# Side Chains at an Antibody–Toxin Interface

The target was a toxin from Pseudomonadota bacteria, possibly a single domain of it. Its binding site spanned helices, strands and neighbouring loops.

Target sequence: MPRFEFTAKAVEDLREIGRYTKQAWGIAQARRYREELELALRKLSLSPRVGLERDEIAPEVRSFTVASHIAFYLPRKDGITVLRLLHPNMDVERAFDLRTEKSQERA

Starting antibody Fv: VH: QVQLVQSGAEVKKPGASVKVSCKASGYTFTSYVIHWVRQAPGQGLEWVGWIVPKNGRTFYAQKFRGRVTMTRDTSISTAYMELSRLRSDDTAVYYCARQDLYDPPNILDYWGRGTLVTVSS VL: QAVLTQPPSVSGAPGQRVTISCTGSSSINLALLQVHWYQQLPGTAPKLLIYGNDQRPSGVPDRFSGSKSGTSASLAITGLQAEDEADYYCQSIDNSNSVWVFGGGTQLTVL

Folding the sequences together gives this model.
Amino acid sequence: MPRFEFTAKAVEDLREIGRYTKQAWGIAQARRYREELELALRKLSLSPRVGLERDEIAPEVRSFTVASHIAFYLPRKDGITVLRLLHPNMDVERAFDLRTEKSQERA
Amino acid sequence: QVQLVQSGAEVKKPGASVKVSCKASGYTFTSYVIHWVRQAPGQGLEWVGWIVPKNGRTFYAQKFRGRVTMTRDTSISTAYMELSRLRSDDTAVYYCARQDLYDPPNILDYWGRGTLVTVSS
Amino acid sequence: QAVLTQPPSVSGAPGQRVTISCTGSSSINLALLQVHWYQQLPGTAPKLLIYGNDQRPSGVPDRFSGSKSGTSASLAITGLQAEDEADYYCQSIDNSNSVWVFGGGTQLTVL
Repeated sequence: MPRFEFTAKAVEDLREIGRYTKQAWGIAQARRYREELELALRKLSLSPRVGLERDEIAPEVRSFTVASHIAFYLPRKDGITVLRLLHPNMDVERAFDLRTEKSQERA
Repeated sequence: QVQLVQSGAEVKKPGASVKVSCKASGYTFTSYVIHWVRQAPGQGLEWVGWIVPKNGRTFYAQKFRGRVTMTRDTSISTAYMELSRLRSDDTAVYYCARQDLYDPPNILDYWGRGTLVTVSS
Repeated sequence: QAVLTQPPSVSGAPGQRVTISCTGSSSINLALLQVHWYQQLPGTAPKLLIYGNDQRPSGVPDRFSGSKSGTSASLAITGLQAEDEADYYCQSIDNSNSVWVFGGGTQLTVL
């Protein structure tokens, strides 16, 4: 059965999602959203190459919106490795630290 | 308690620009995304784009790129949408609506009452 | 561009049940996305009616319900009342580019 794994940063993203959902809508909604998100990630792991190629982030990285978040992931032989779960309004460059080499220009 | 108060109706000629404002109250302005959605007479809702007031980041529907500019002034909790090179098919009611920056449902939970922009041919 | 398709109109008599469908074009797979519904009464701004496929905000009667099956979403209204006469829009996000998409809208007429 195809599977999905989370990086440490993706686990942190899941915790933040759970915290905000619980605070805003309660524990029941947080659990329901988590289950919906995991179901969608499991479906994505069955067809891991449907996502948009994101080579500007790193080689082989893909992105695909699931539930209400953008999953950034690496395809694997037996599924996917989820790198991040980001809100669609977030700055991808900041989330992946793509601007760190250019932090002097941000000042 | 939450309010999004929009500027008044505008009548413009083709080729002109219009700037619509949306003043927020009753909540923390920088904790929400502001969307602009328009509706031509007798037509459906059309998404124009969003702005994140916290940092000014914007994202526009492809149809409007190059003609729309969204800005905000956090000191007065106000978002703006400017549409340039107006044409008659830009005649519409322009709504602002808010989205919780962190809430996963990505919903527009409060809407302004709309601003009618009429572009006379 | 992603498109969400709704029937242009539906009608029903008071007390009846009506449904409004919402289906996505090839670039928007609703099976993997949340679908939201908005009600727009005549002359007013839209109002959130259903979010997260099937959740009702406070103040929305339980005769309004949402569901999703495969790539199709549905809004159901039971016990139809005259005040339900409005336009209804589904909304979601394009899977690949995260562009917000509204359905074309459905005009509900109460006979």

Antibody residues carry H: (heavy chain) or L: (light chain), target residues have no prefix, and numbering is sequential along each chain. All structures and binding effects were predicted by computation, not measured. Each step was compared with the reference, the best design so far.

## The strand at Thr65 and the adjoining helix

In step 1, H:proline 104 to arginine and L:asparagine 95 to arginine made for a worse predicted binder. H:Pro104 had rested against Thr21 and Tyr33, while L:Asn95 touched Phe64 and hydrogen-bonded to Thr65 through both backbone and side chain. Long, charged replacements may have crowded these sites, but the variant could not be placed reliably.

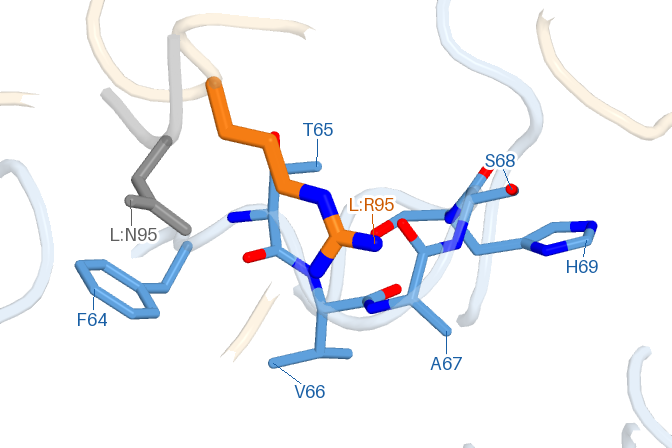
L:asparagine 95 (gray) to arginine (orange), overlaid on the reference pose, with target residues Phe64 to His69 in blue. Only one of the repeated predictions is pictured each time, with dashes for its possible hydrogen bonds; the text counts only contacts that most of the models share.

With H:asparagine 106 to leucine and L:asparagine 95 to tryptophan in place, step 2 was predicted to fall far below the reference. H:Asn106 had hydrogen-bonded to His87 and the Ser68 backbone, which leucine's side chain cannot do. Tryptophan also added bulk near Thr65, although the new contacts were uncertain.

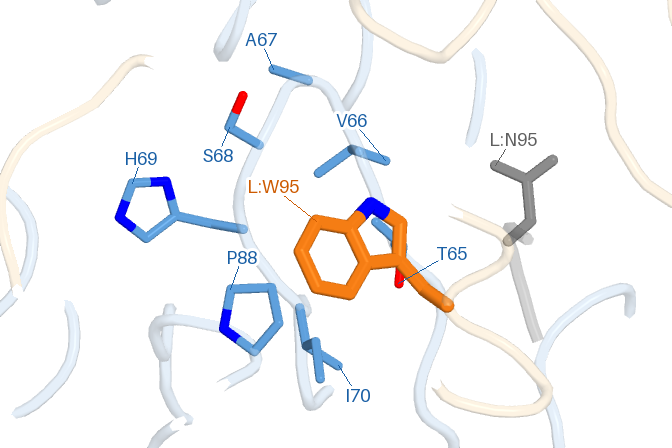
L:asparagine 95 to tryptophan, overlaid on the reference pose near Thr65, Ile70 and Pro88.

In step 3, H:valine 52 to phenylalanine, H:tyrosine 102 to isoleucine and L:glutamine 34 to lysine produced much looser predicted binding. H:Val52 had grazed Asn89, H:Tyr102 had leaned on Tyr20, and L:Gln34 had hydrogen-bonded to Glu36 and Ser68. Lysine might have paired with Glu36, but no dependable structure emerged to show it.

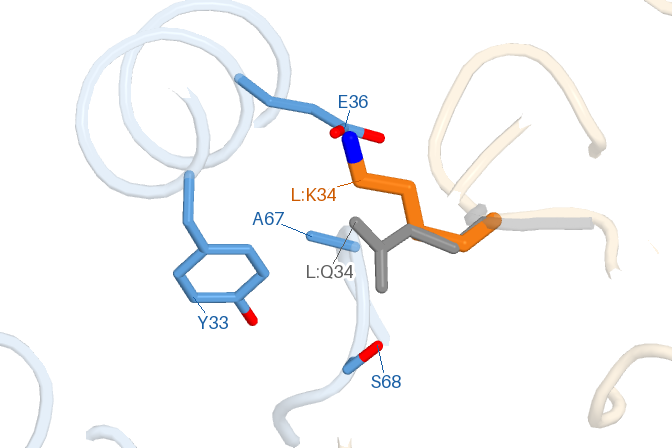
L:glutamine 34 to lysine, overlaid on the reference pose near Tyr33, Glu36 and Ser68.

Step 4 evaluated L:glutamine 34 to isoleucine and L:asparagine 95 to glutamate, which badly hurt predicted binding. The original amides had bonded to Glu36, Ser68 and Thr65. Neither new side chain normally donates hydrogen bonds, a possible cause, though the geometry remained unresolved.

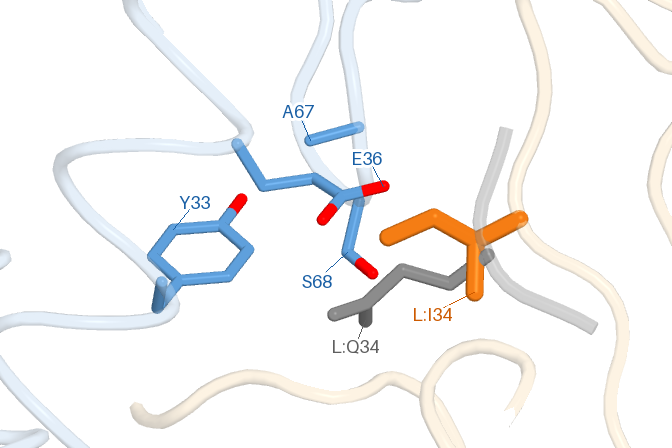
L:glutamine 34 to isoleucine beside Tyr33, Glu36 and Ala67.

In step 5, L:asparagine 53 to lysine and L:asparagine 95 to phenylalanine made for a far worse predicted binder. L:Asn53 had hydrogen-bonded to Glu36, and a phenyl ring could not replace the side-chain bond from L:Asn95 to the Thr65 backbone. The new arrangement was unclear.

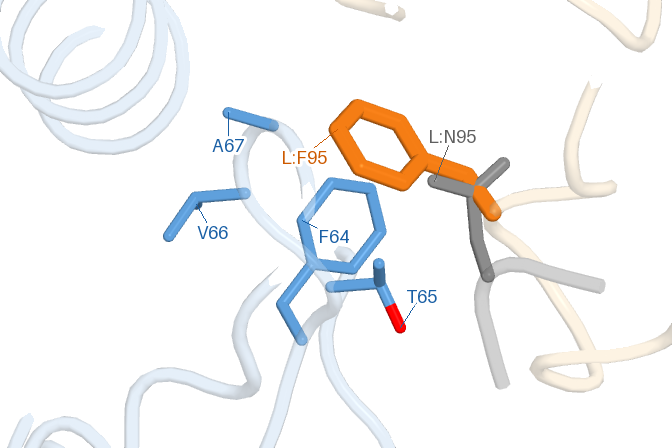
L:asparagine 95 to phenylalanine beside Phe64 and Thr65.

## The loop around Asn89

With H:valine 33 to aspartate and H:proline 105 to threonine, step 6 was expected to underperform the reference greatly. H:Val33 had contacted Asn89, while H:Pro105 skimmed Trp25 and Ser68. Added charge or a more flexible loop could have been responsible, but there was no trustworthy pose to examine.

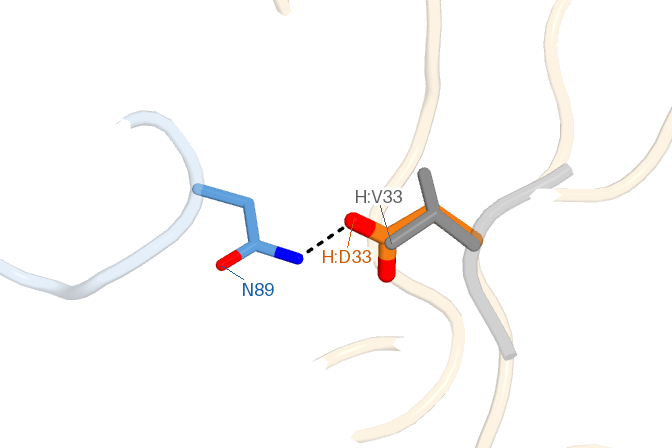
H:valine 33 to aspartate beside Asn89.

In step 7, H:arginine 57 to asparagine and L:serine 98 to glycine produced far looser computed binding. H:Arg57 had reached the backbone of Asn89 and Met90, and L:Ser98 had bonded to Thr65. Although placement was uncertain, asparagine probably lacked the reach, and glycine had no hydroxyl to offer.

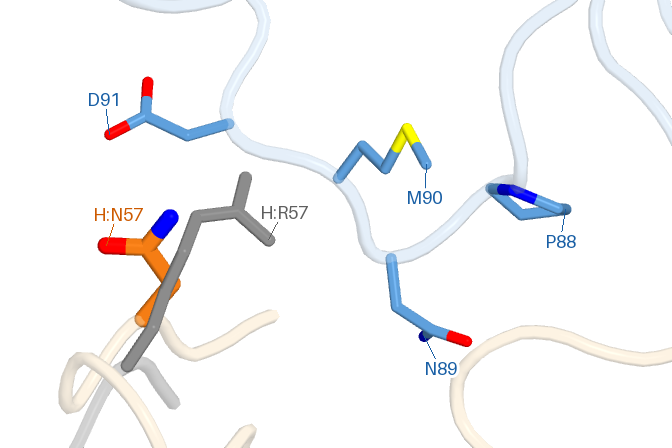
H:arginine 57 to asparagine beside Asn89, Met90 and Asp91.

## The surfaces near Tyr33, Phe64 and Tyr20

Step 8 evaluated L:glutamine 34 to leucine and L:serine 96 to leucine, which greatly helped predicted binding. L:Leu34 retained packing against Tyr33, Glu36 and Ala67 without glutamine's hydrogen bonds, and L:Asn53 also lost its bond to Glu36. Where serine had only brushed Leu52, L:Leu96 covered Gly51, Leu52 and Phe64. Burying nonpolar surface plausibly outweighed the lost bonds, though neither edit was tested alone. Both were carried forward, replacing the starting design as the reference.

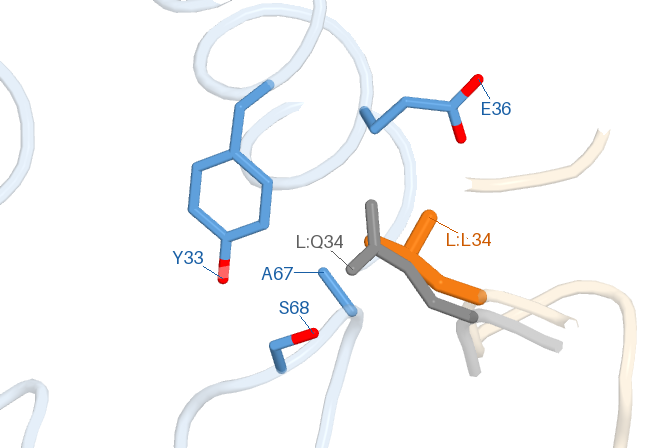
L:glutamine 34 to leucine beside Tyr33, Glu36 and Ala67.

In step 9, H:aspartate 103 to asparagine, L:leucine 33 to valine and L:isoleucine 93 to leucine made for a far better predicted binder. The neutral H:Asn103 lay against Tyr20, whereas aspartate had touched Trp25. L:Val33 kept the Thr65 contact, and L:Leu93 firmed up a marginal one there. Nearby, H:Tyr102 gained His87 and Asn89, H:Leu101 traded a His87 backbone-mediated bond for packing on Asn89, and H:Val33 left Asn89. Removing a charge and refining the fit may both have contributed. All three edits entered the reference.

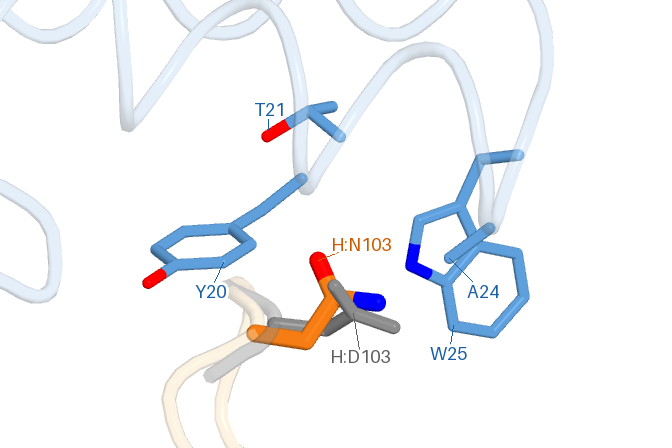
H:aspartate 103 to asparagine beside Tyr20 and Trp25.

## His87 and the neighbouring strand

With H:arginine 57 to proline and H:tyrosine 102 to phenylalanine, step 10 was predicted to trail the reference by a wide margin. Proline surrendered arginine's hydrogen bonds and its salt bridge to Asp91. Phenylalanine kept Tyr20 but lost His87, Asn89 and Met90, suggesting that tyrosine's hydroxyl helped it span the site.

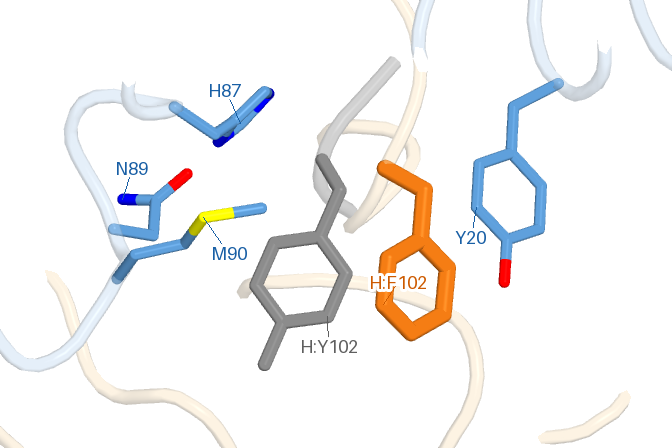
H:tyrosine 102 to phenylalanine beside Tyr20, His87 and Asn89.

In step 11, H:proline 104 to tyrosine, H:asparagine 106 to glutamate and L:asparagine 53 to isoleucine produced much looser modelled binding. The antibody adopted a different pose, with H:Tyr104 meeting Arg94 instead of proline's partners Trp25, Tyr33 and His69. H:Glu106 lost Ser68 and His87, and L:Ile53 found no stable partner. The enlarged heavy-chain loop perhaps no longer fitted.

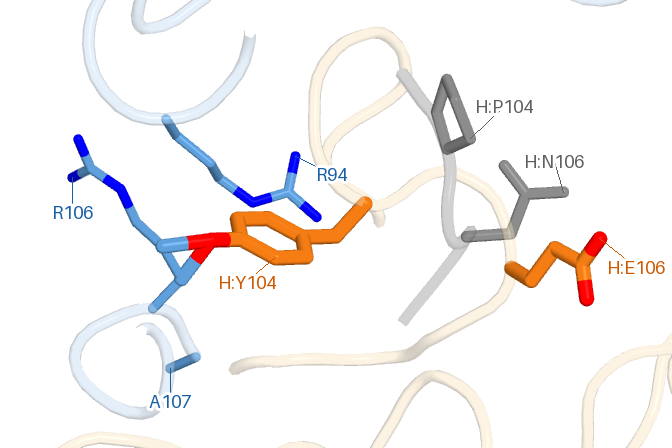
H:proline 104 to tyrosine and H:asparagine 106 to glutamate near Arg94, Arg106 and Ala107, with the reference overlaid on the new pose.

Step 12 evaluated L:tyrosine 51 to proline and L:asparagine 95 to leucine, which severely hurt predicted binding. L:Tyr51 had only skirted Trp25 and Gln29, so proline may instead have disturbed the antibody framework. Leucine resembled asparagine in size but lacked its amide for bonding to Thr65. No convincing complex was obtained.

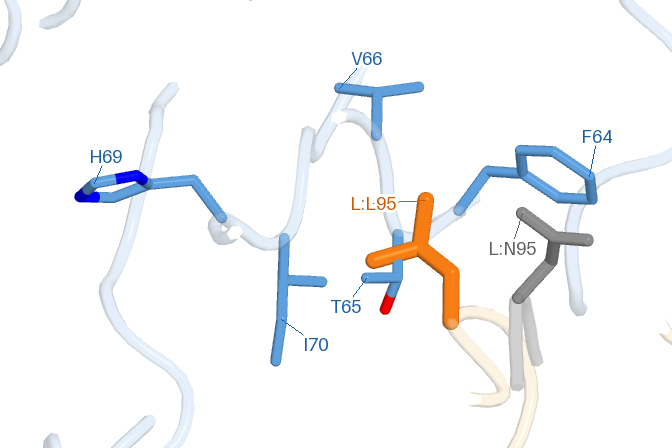
L:asparagine 95 to leucine, overlaid on the reference pose near Phe64 and Thr65.

In step 13, H:asparagine 106 to isoleucine and L:asparagine 95 to serine made for a far worse predicted binder. H:Ile106 touched Ser68, His87 and Pro88 without hydrogen-bonding. L:Ser95 preserved its backbone bonds but lost the side-chain bond to Thr65. Packing apparently could not substitute for these polar links.

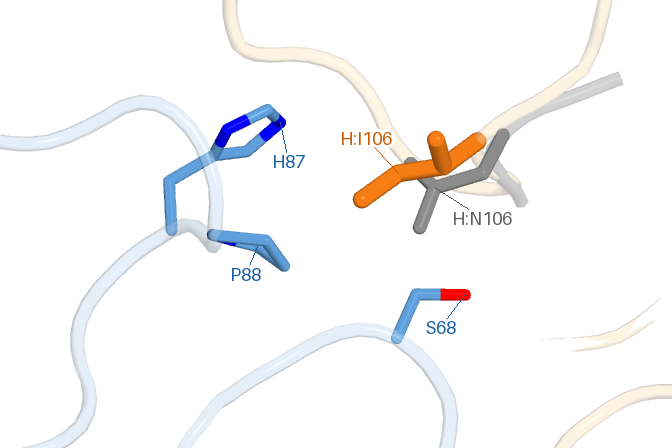
H:asparagine 106 to isoleucine beside Ser68, His87 and Pro88.

With H:arginine 57 to serine, H:tyrosine 102 to lysine and L:leucine 93 to histidine, step 14 was computed to rank far below the reference. H:Ser57 lost hold of the Asp91 loop, and L:His93 scarcely reached Thr65. H:Lys102 hydrogen-bonded to Tyr20 and, through its backbone, His87, but gave up Asn89 and Met90. The new bonds seemingly fell short of compensating.

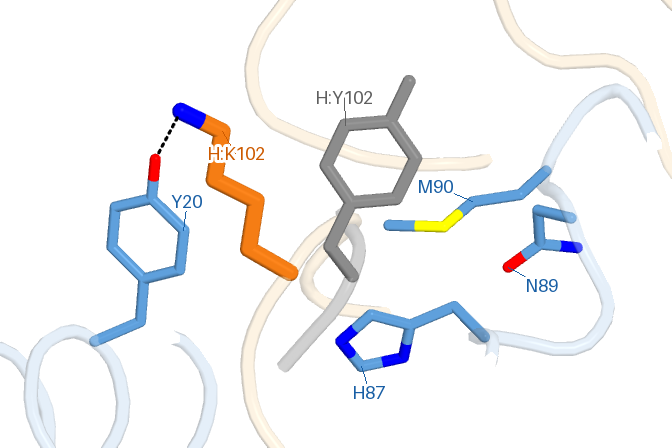
H:tyrosine 102 to lysine beside Tyr20, His87 and Met90.

## The Ala40 patch and the Ser68 loop

In step 15, L:leucine 32 to aspartate, L:tyrosine 51 to threonine and L:leucine 96 to tyrosine produced far looser predicted binding. L:Asp32 and L:Tyr96 both kept Phe64, but the former lost Ala40 and Lys43, and the latter Gly51 and Leu52. L:Thr51 made no lasting contact. This largely nonpolar patch probably suited leucine better than a carboxylate or a broad ring.

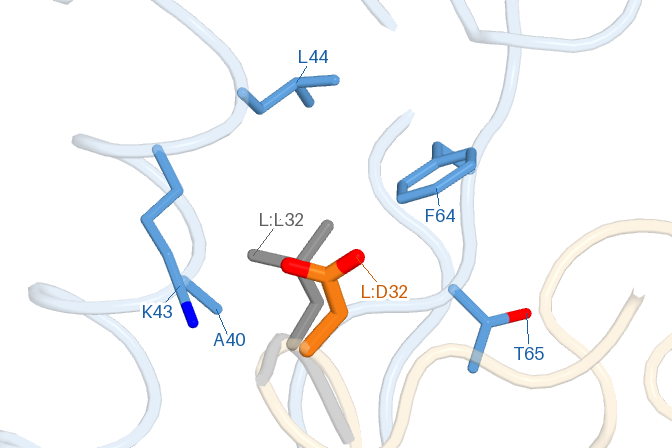
L:leucine 32 to aspartate beside Ala40, Lys43 and Phe64.

Step 16 evaluated H:aspartate 100 to glycine and H:asparagine 106 to aspartate, which sharply hurt predicted binding. H:Asp106 bonded to Ser68 but lost the links to its backbone and to His87, consistent with a need for an amide donor. Glycine gave up only a faint Ala24 contact, though it may have loosened the loop.

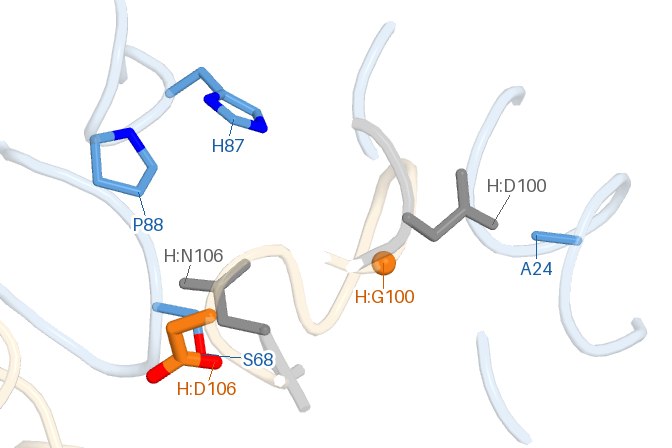
H:aspartate 100 to glycine and H:asparagine 106 to aspartate near Ala24, Ser68 and His87.

In step 17, H:proline 105 to alanine and L:valine 33 to alanine made for a worse predicted binder. H:Ala105 stayed against Trp25, but its backbone no longer bonded to Ser68, and L:Ala33 lost Thr65. Backbone bonds from L:Leu34 and L:Asn95 also disappeared, suggesting that the original residues helped align their neighbours.

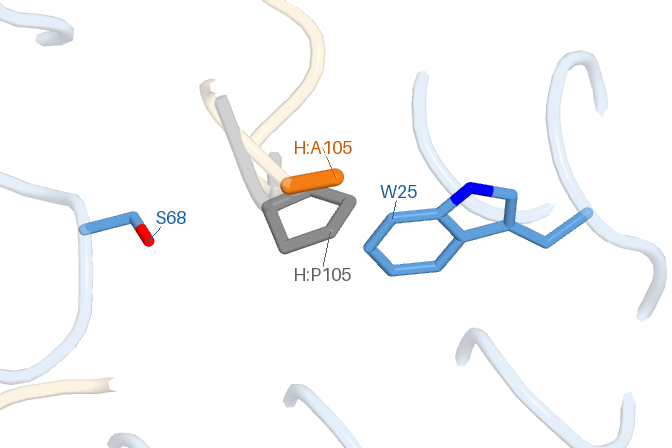
H:proline 105 to alanine beside Trp25 and Ser68.

## The whole interface

The best design was the step 9 variant, which included the step 8 edits and was predicted to bind far better than the start.

Its sequence: VH: QVQLVQSGAEVKKPGASVKVSCKASGYTFTSYVIHWVRQAPGQGLEWVGWIVPKNGRTFYAQKFRGRVTMTRDTSISTAYMELSRLRSDDTAVYYCARQDLYNPPNILDYWGRGTLVTVSS VL: QAVLTQPPSVSGAPGQRVTISCTGSSSINLALVLVHWYQQLPGTAPKLLIYGNDQRPSGVPDRFSGSKSGTSASLAITGLQAEDEADYYCQSLDNLNSVWVFGGGTQLTVL

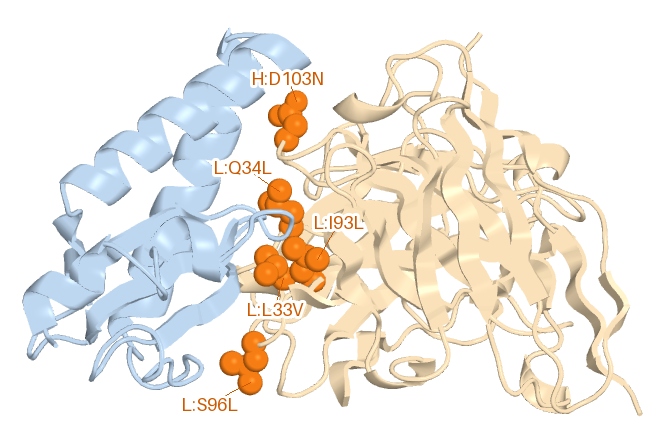
The final complex, with the target pale blue, the antibody pale orange and side chains differing from the start as orange spheres.

Because edits came in groups, preferences at single positions remained inferences. In the light chain, the predictions favored aliphatic side chains: L:Leu32 and L:Leu96 around Phe64, L:Leu34 against Tyr33 and Ala67, and L:Val33 and L:Leu93 on Thr65. In the heavy chain, they favored H:Tyr102 spanning Tyr20 and the His87 loop, a neutral H:Asn103, and rigid H:Pro104 and H:Pro105 near Trp25.

The favored polar anchors were short amides at L:Asn95 and H:Asn106 and the long, positive H:Arg57, each bonding to target backbone. Every variant that replaced one ranked lower. The predictions argued against removing these anchors, placing charge on the Phe64 patch, or exchanging the loop prolines for bulkier or more flexible residues.